The target is the XisI protein from Bacteroidota, possibly a single domain of it: MEKIKQYQQIIASTLKEYATSNVPGMEDEVLLDFENNHFQLVTVGWNDGKYLFLPLFHLDIKPDGKIWLMVNNTDVRIAEVLVTKGVPRMDIVLGFQPQAIREYSDYAAA

The starting binder is a nanobody, numbered sequentially along its chain: QVQLQESGGGLVQAGGSLRLSCAASGNIHSFNMMGWYRQAPGKEREFVAAIILEDFTVYADSVKGRFTISRDNAKNTVYLQMNSLKPEDTAVYYCASGLERYWGQGTQVTVSS

Modelled complex:
């Protein structure tokens, strides 16, 4: 589908934009699964004997072509970033929220 | 909408201490990742310290062992305790949110010999 390929590219470029960690010892890694439509930005590393593995963003494209935001552990309103890049609001689902809450958002409930 | 406000800067003698505060307000998605940066006159802004989640802390080598970052989630506030200050620590200190989308206006720290 041309739409799904367009969304894949928008998501991939967006995650790469945010993979710019300035925190020493931490690496921001972009994980792109175009075959199964799973996309993640993760920060991972060691500091002072402690280990951190933290997904910053996780997005899925579902078979109906909608983008599901499953994780956002950042200060970024990534759904609005996707809208500025041309994704219609009704193609975005805030998957980290309960469905009852999603019905009151500016995005699709499902 | 989101504002970060630093406070606690000032003039201090070498070997002294200061505690900086950064109060966050407004509608932000998450304060999970917060940090401190500094900029001396004629130099580029440089990383000082970061705190991720409750207690994962990272420090620049130049401040390790002397500075401590901490947070109070009930107040949406991040702190930088600066001990054993040196003249080379003189700079404007900035608080920044996670992916550096929001910055405070800065607080001046001056360390005299």
């Amino acid at each position: 589908m041309e739409k799904i390929k367009q969304y894949q590219q928008i998501i991939a470029s967006t995650l790469k934009e945010y993979a710019t960690s300035n925190v020493p010892g931490m690496e921001d890694e972009v994980l792109l699964d175009f075959e199964n439509n799973h996309f993640q930005l993760v920060t991972v590393g060691w500091n002072d004997g402690k280990y951190l593995f933290l997904p910053l963003f996780h997005l899925d494209i579902k078979p109906d072509g909608k983008i599901w935001l499953m994780v956002n552990n950042t200060d970024v309103r990534i759904a609005e970033v996707l809208v500025t890049k041309g994704v219609p609001r009704m193609d975005i689902v805030l998957g980290f929220q309960p469905q009852a809450i999603r019905e009151y958002s500016d995005y699709a409930a499902a | 909408q989101v504002q970060l406000q630093e406070s606690g800067g000032g003039l201090v003698q070498a070997g002294g201490s200061l505690r900086l505060s950064c109060a966050a307000s407004g509608n932000i998605h998450s304060f999970n990742m917060m940090g401190w940066y500094r900029q001396a006159p004629g130099k580029e802004r440089e990383f000082v310290a970061a705190i991720i989640l409750e207690d994962f802390t990272v420090y620049a080598d130049s401040v390790k062992g002397r500075f401590t970052i901490s947070r109070d989630n009930a107040k949406n506030t991040v702190y930088l305790q600066m001990n054993s200050l040196k003249p080379e620590d003189t700079a404007v200190y900035y608080c920044a949110s996670g992916l550096e989308r929001y910055w405070g206006q800065g607080t001046q720290v001056t360390v005299s010999s």

All structures and outcomes here are computed, so each verdict comes from a prediction rather than an experiment.

## S97N

The starting design is the first reference. Its Ser97, in the CDR3 loop, sits against the target's Asp75 and hydrogen-bonds to it. Swapping in asparagine is predicted to be harmful.

Asn97 keeps both interactions, but Asp75 loses its contact with binder Ile28 and its hydrogen bond to the backbone of binder Leu99. The larger side chain probably unsettles its neighbours.

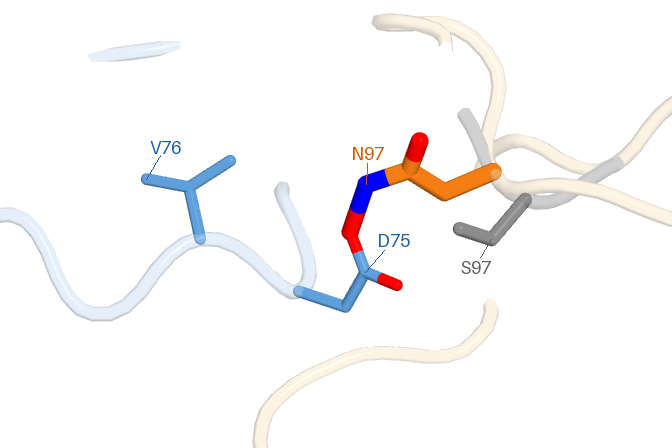
S97N beside target Asp75 and Val76, with the old side chain in gray, the new one in orange and target residues in blue. Each close-up shows one of several predicted models, with close polar atoms joined by dashes; only those that persist from model to model count as bonds in the text.

## Y102T

Binder Tyr102 only grazes target Asp75. With threonine there, the variant comes out behind in the prediction.

Thr102 makes no lasting contact, and in CDR1, binder His29 loses packing and one hydrogen bond with target Asn72. The tyrosine may help position the loops despite touching so little itself.

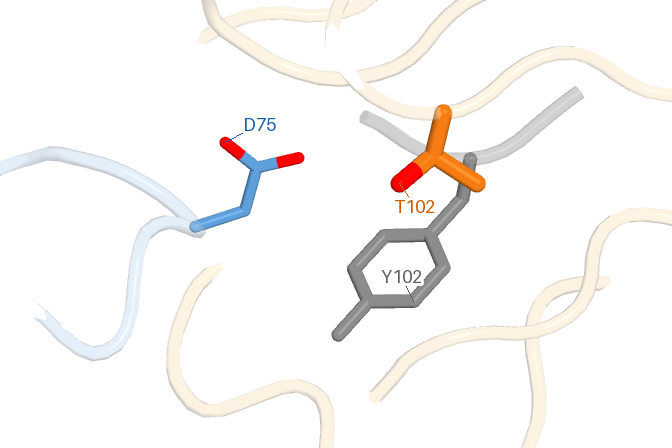
Y102T near target Asp75.

## I52Y+F56L+R101F

In the binder's CDR2, Ile52 rests on target Leu52, while Phe56 lies against target Met26, Asn47, Lys50, Tyr51 and Leu52. Binder Arg101 just brushes target Asp75. Mutating all three makes the modelled interaction much weaker.

No reliable bound arrangement emerges, so there are no new contacts to read. Disrupted CDR2 packing is a plausible cause, but the mutations cannot be judged separately.

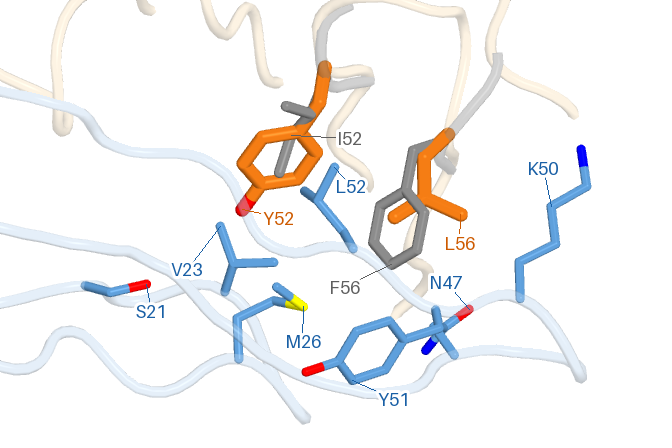
F56L and I52Y laid onto the reference pose, with target residues including Met26, Asn47, Lys50, Tyr51 and Leu52.

## F56V

This variant changes only binder Phe56, trading the ring that spans the target's Met26, Tyr51 and their neighbours for valine. It is predicted to bind far worse.

Again the binder cannot be placed with confidence. Valine is hydrophobic too, but it is short and branched, and probably cannot cover the surface that a broad, flat ring does.

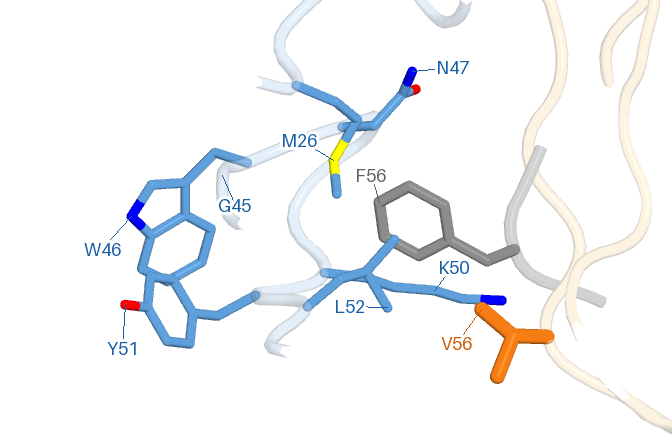
F56V among target residues including Met26, Asn47, Lys50, Tyr51 and Leu52.

## H29S+N32I+E100G

Binder His29 hydrogen-bonds to target Asn72 and also touches target Asp75 and Phe96. Binder Asn32 bonds to the backbone of target Asn73, and binder Glu100 skims Asp75. Together, the three mutations are predicted to be harmful.

Ser29 and Gly100 have no stable partners, while Ile32 touches Asn73 without the hydrogen bond, which its side chain cannot make. Lost polar contacts in CDR1 may explain the result, though no single mutation is isolated.

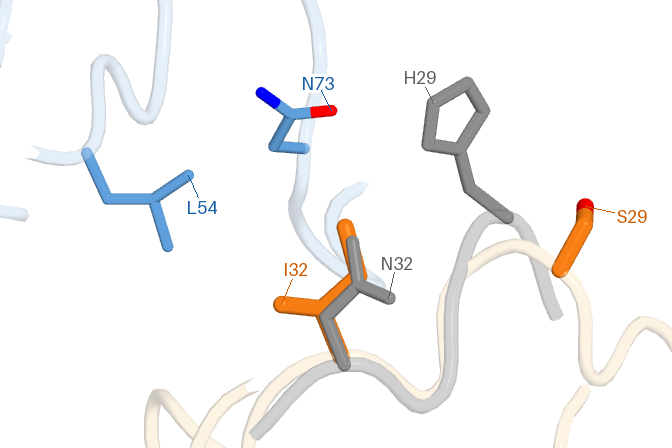
H29S and N32I near target Leu54 and Asn73, with the old binder laid onto the new pose.

## H29D+L53E+V58N

Binder His29, the partner of target Asn72, now changes along with two hydrophobic binder residues: Leu53, which touches target Leu54, and Val58, which touches target Val23, Pro24 and Asn47. The variant falls far behind in the prediction.

Its pose is too uncertain to interpret. Charged and polar groups are costly to pull out of water, so placing them on these hydrophobic contacts could be the problem.

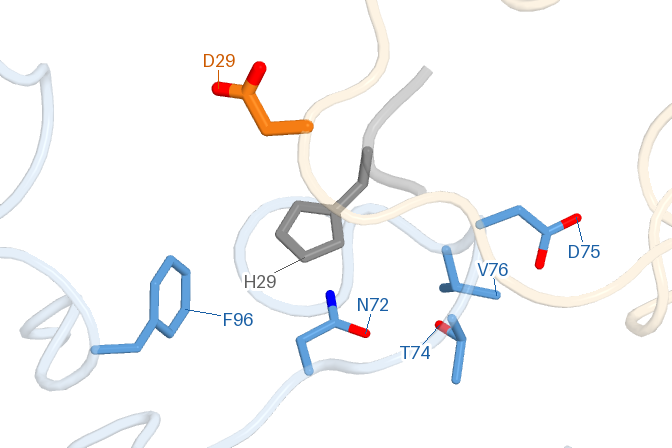
H29D laid onto the reference pose, near target Asn72, Thr74, Asp75, Val76 and Phe96.

## N32D+A50G+T57V

On the binder, Asn32 bonds to the backbone of target Asn73, Ala50 has no consistent contact, and Thr57 lightly touches target Asn47. This combination is predicted to be very harmful.

There is no trustworthy pose to inspect. Aspartate lacks asparagine's side-chain hydrogen-bond donor and would bring negative charge near target Asp75, but the other two mutations may contribute as well.

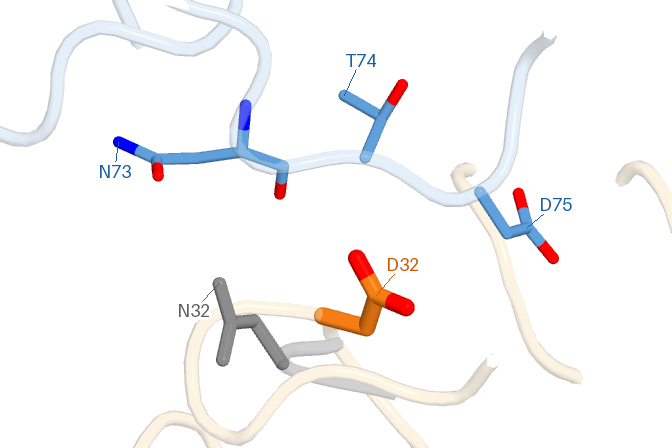
N32D with target Asn73, Thr74 and Asp75.

## S97K

Lysine replaces binder Ser97, putting a positive charge where a hydroxyl bonds to target Asp75. The modelled interaction gets much weaker.

Lys97 does form a salt bridge with Asp75. However, binder His29 loses both hydrogen bonds to target Asn72, and binder Ile28 comes off Asp75. As with asparagine, extra bulk here seems to cost more nearby than it gains.

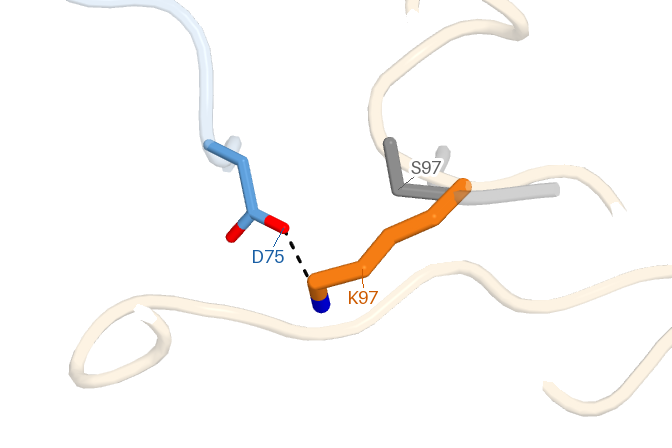
S97K beside target Asp75.

## E100G

The reference is still the starting design, whose Glu100 makes only glancing contact with target Asp75. Changing it alone to glycine is predicted to be helpful, and this variant becomes the reference.

Gly100 merely brushes target Asn22, but its surroundings adjust. Binder Ser30 gains a backbone-to-backbone hydrogen bond with Asp75, binder Leu99 reaches target Leu56, and binder Arg101 meets target Tyr18, while a few contacts with target Asn72 and Asp75 go. Removing a negative charge near Asp75, or freeing the backbone, probably lets the loop settle better.

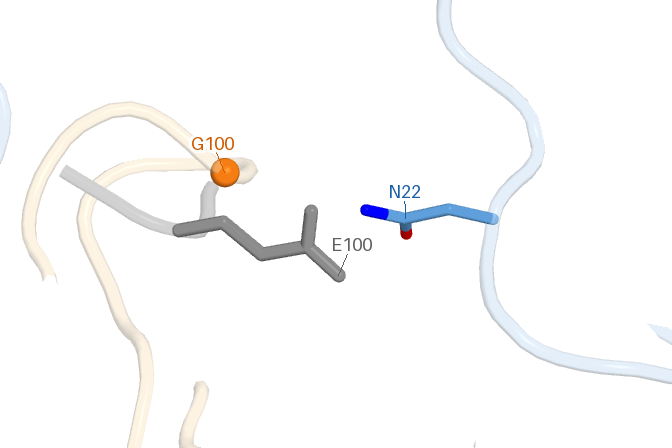
E100G near target Asn22.

## N32Y+S97R+R101L

In the new reference, binder Asn32 and Ser97 hydrogen-bond to target Asn73 and Asp75 respectively. Binder Arg101 pairs with target Glu17 and leans on target Tyr18. With all three replaced, the nanobody is predicted to bind far worse.

Tyr32 spreads across target Leu54, Leu56, Asn73 and Thr74, Arg97 forms a salt bridge with Asp75, and Leu101 stays on Tyr18. These contacts apparently cannot offset some mix of the lost Asn73 bond, the lost Glu17 pairing and crowding at position 97.

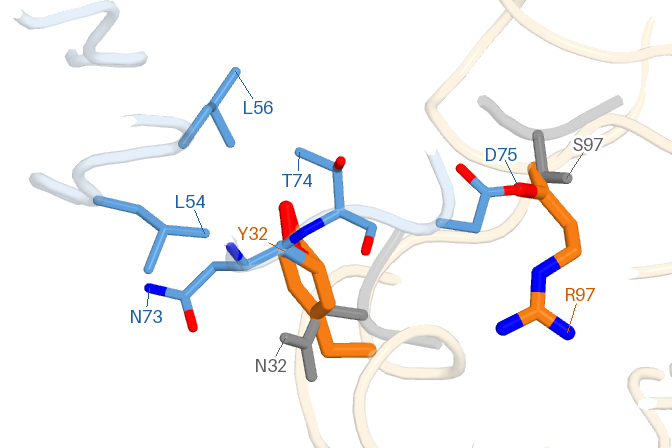
N32Y and S97R with target Leu54, Leu56, Asn73, Thr74 and Asp75.

## L99Y

Binder Leu99 nestles among target Tyr18, Leu56, Phe57 and Thr74. A tyrosine in its place comes out far behind in the prediction.

Of those partners, Tyr99 keeps only Leu56, and the backbone bond between binder Ser30 and target Asp75 disappears. New contacts elsewhere do not compensate. The long ring with its polar tip likely fits this mostly hydrophobic site poorly.

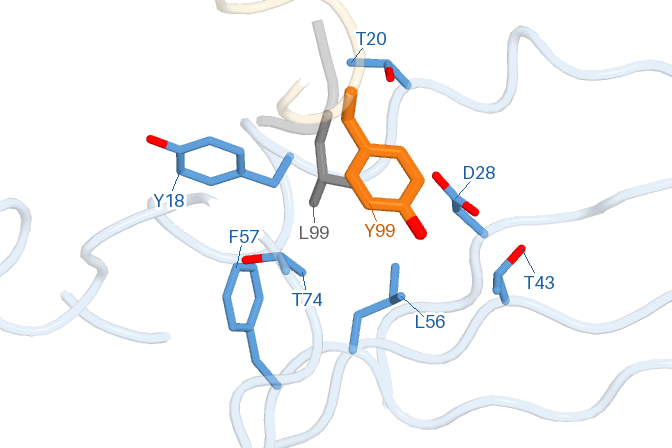
L99Y among target residues including Tyr18, Leu56, Phe57 and Thr74.

## S30N

Binder Ser30 touches target Thr74 and shares a backbone hydrogen bond with target Asp75. With asparagine here, the modelled interaction gets stronger, so S30N joins E100G in the reference.

Asn30 gives up the Asp75 bond but hydrogen-bonds to the backbone of target Asn72 and Thr74, and lies against target Asn73 and Thr74. Its amide seems to reach backbone groups that serine is too short to engage together.

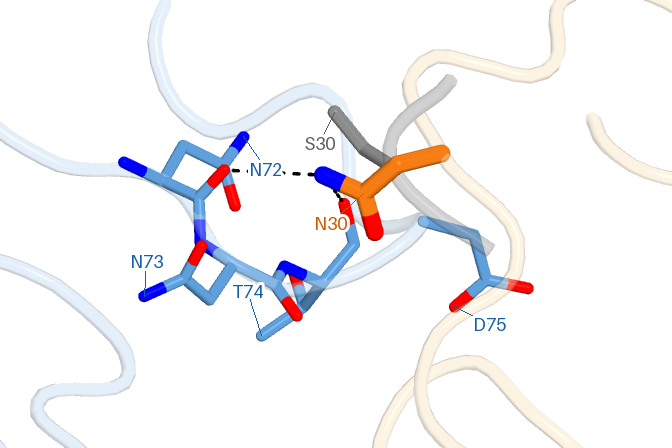
S30N beside target Asn72, Asn73, Thr74 and Asp75.

## G98M

Binder Gly98 hydrogen-bonds to target Asp75 through its backbone. Giving it a methionine side chain is predicted to be harmful.

Met98 loses that bond and hardly reaches target Val23, while binder Leu99 slips off target Phe57. In this version of the loop, making room for the side chain appears to disturb more than it adds.

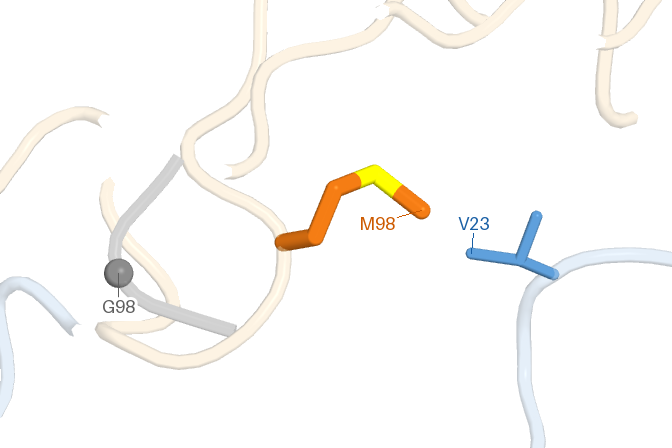
G98M near target Val23, with the old binder laid onto the new pose.

## T57A+V58H+G98L

Binder Thr57 grazes target Asn47, binder Val58 contacts target Val23, Pro24 and Asn47, and binder Gly98 bonds to target Asp75. The triple variant is predicted to bind much worse.

New hydrogen bonds do appear: Ala57 to Asn47, His58 to Pro24 and Asn47, and Leu98 to target Asn22. But position 98 lets go of Asp75, binder Ala50 leaves Val23, and binder Leu99 leaves target Leu56. The added bonds may be a poor trade for those contacts, with the blame impossible to divide.

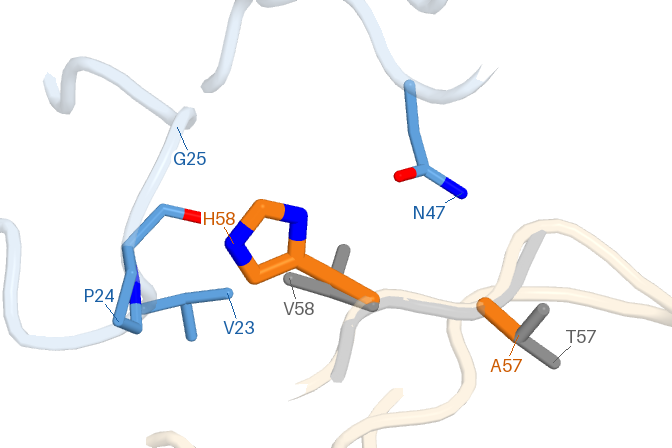
V58H and T57A with target Val23, Pro24, Gly25 and Asn47.

## I52R

Binder Ile52 makes a hydrophobic contact with target Leu52. Arginine at this position weakens the modelled interaction sharply.

The prediction no longer settles on a dependable pose. A long, charged side chain is probably hard to accommodate against this nonpolar part of the target.

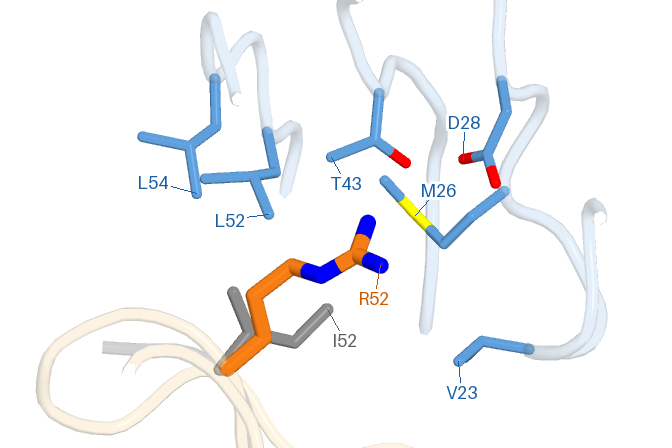
I52R laid onto the reference pose, among target residues including Val23, Met26, Leu52 and Leu54.

## H29S+G98M+L99P

Binder His29 bonds to the backbone of target Asn72 and touches target Phe96. Binder Gly98 bonds to target Asp75, and binder Leu99 sits among target Tyr18, Leu56, Phe57 and Thr74. This variant comes out ahead in the prediction, and all three mutations enter the reference.

Ser29 has no stable contact, and Pro99 keeps only Tyr18 and Thr74. Met98, however, now lies against target Asn22 and Val23 while holding the backbone bond to Asp75, and binder Ile28 meets target Asp75 and Arg77. Proline may shape the loop so that methionine fits, although this is not tested separately. G98M, predicted to be harmful alone, can evidently belong to a favorable combination.

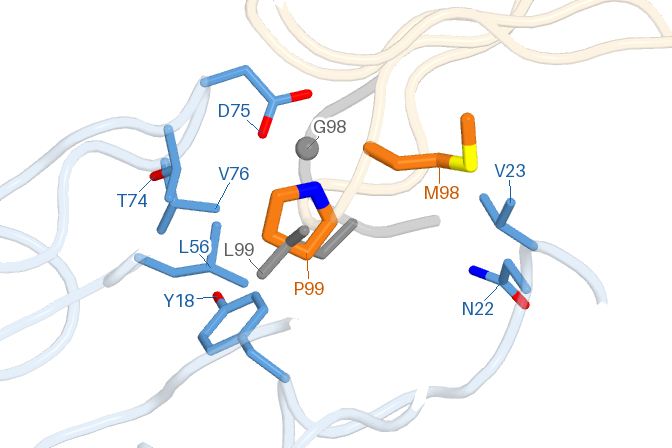
L99P and G98M among target residues including Tyr18, Asn22, Val23, Thr74 and Asp75.

## R101Y

Binder Arg101 now only skims target Thr20 and Asp75. The tyrosine variant is predicted to bind worse.

Tyr101 touches and hydrogen-bonds to target Asn22, but binder Met98 loses its own contact there, suggesting that they compete. Binder Ile28 also parts from target Arg77, and the salt bridge between binder Lys64 and target Asp48 breaks.

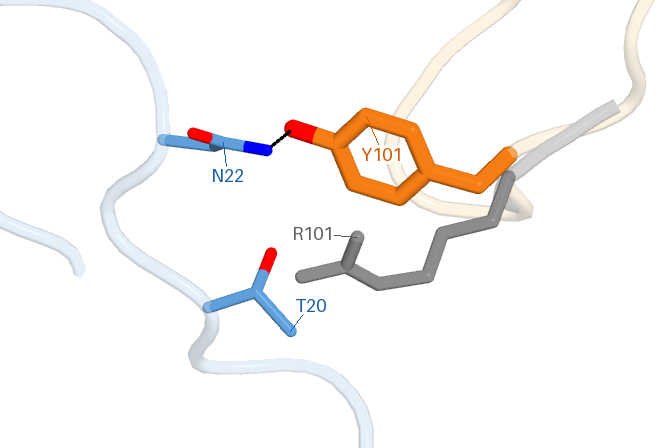
R101Y near target Thr20 and Asn22.

## N30S+V58N+G100R

Binder Asn30 grips the target from Asn72 to Asp75, binder Val58 rests on target Val23 and Asn47, and the backbone of binder Gly100 bonds to Asp75. Changing all three is predicted to be very harmful.

Ser30 retains only a contact with target Thr74, Arg100 finds no lasting partner, and binder Met98 loses its Asp75 bond. Asn58 keeps its packing and adds a bond to the backbone of target Pro24. The thinner network around Asp75 is a likely cause, though the mutations' shares are unknown.

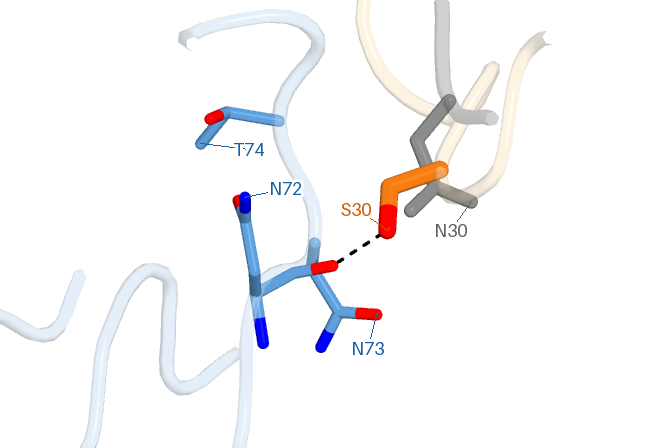
N30S beside target Asn72, Asn73 and Thr74.

## I52Y+F56V+V58M

Binder Ile52 touches target Val23 and Leu52, binder Phe56 covers the patch around target Met26 and Tyr51, and binder Val58 touches target Val23 and Asn47. The variant lands far behind in the prediction.

The binder shifts on the target. Tyr52 stays on Leu52 and Met58 extends to Met26 and Leu52, but Val56 holds nothing steadily, and binder Asn32 loses its bond to target Asn73. Since F56V alone is also predicted to be very harmful, the missing ring is the leading suspect.

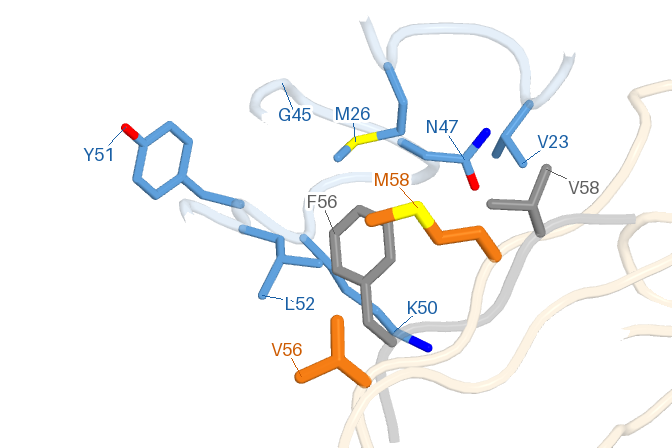
V58M and F56V among target residues including Val23, Met26, Asn47, Tyr51 and Leu52.

## The resulting design

The best design overall carries H29S+S30N+G98M+L99P+E100G. Its interface is modelled with confidence, and it is predicted to bind far better than the starting nanobody.

Its sequence is: QVQLQESGGGLVQAGGSLRLSCAASGNISNFNMMGWYRQAPGKEREFVAAIILEDFTVYADSVKGRFTISRDNAKNTVYLQMNSLKPEDTAVYYCASMPGRYWGQGTQVTVSS

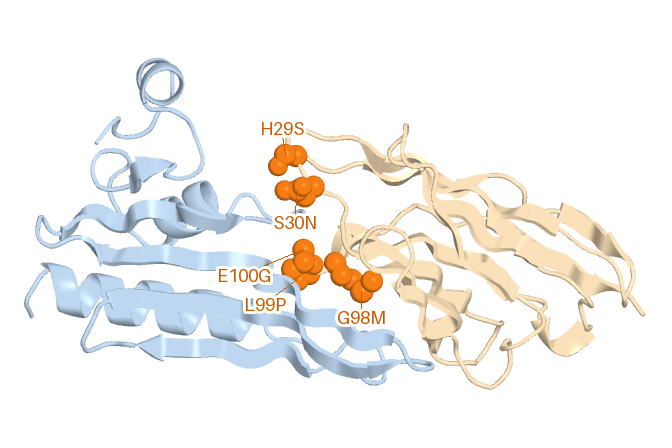
The whole final complex, with the target in pale blue, the binder in pale orange and side chains that differ from the start as orange spheres.

## What XisI wants from a binder

The predictions favor hydrophobic packing from CDR2. That means an aromatic ring at binder position 56 over the target's Met26, Asn47 and Lys50 to Leu52, and a nonpolar side chain such as isoleucine at 52. Binder Leu53 and Val58 extend this surface, although they are changed only in combinations.

Along target Asn72 to Asp75, the predictions favor compact polar side chains and backbone hydrogen bonds: asparagine at binder position 30, serine at 97 and, on less direct evidence, asparagine at 32. In the rest of CDR3 they prefer glycine to glutamate at 100, and leucine or proline at 99 against target Tyr18 and Thr74. Binder Met98 and Pro99 come out ahead only as a set with Ser29.

They disfavor shrinking binder Phe56, putting arginine at 52 or tyrosine at 99, enlarging Ser97 even to gain a salt bridge, and trading Tyr102 for threonine. Across these models, a new contact rarely pays when it disturbs the CDR2 packing or the hydrogen bonds around target Asp75.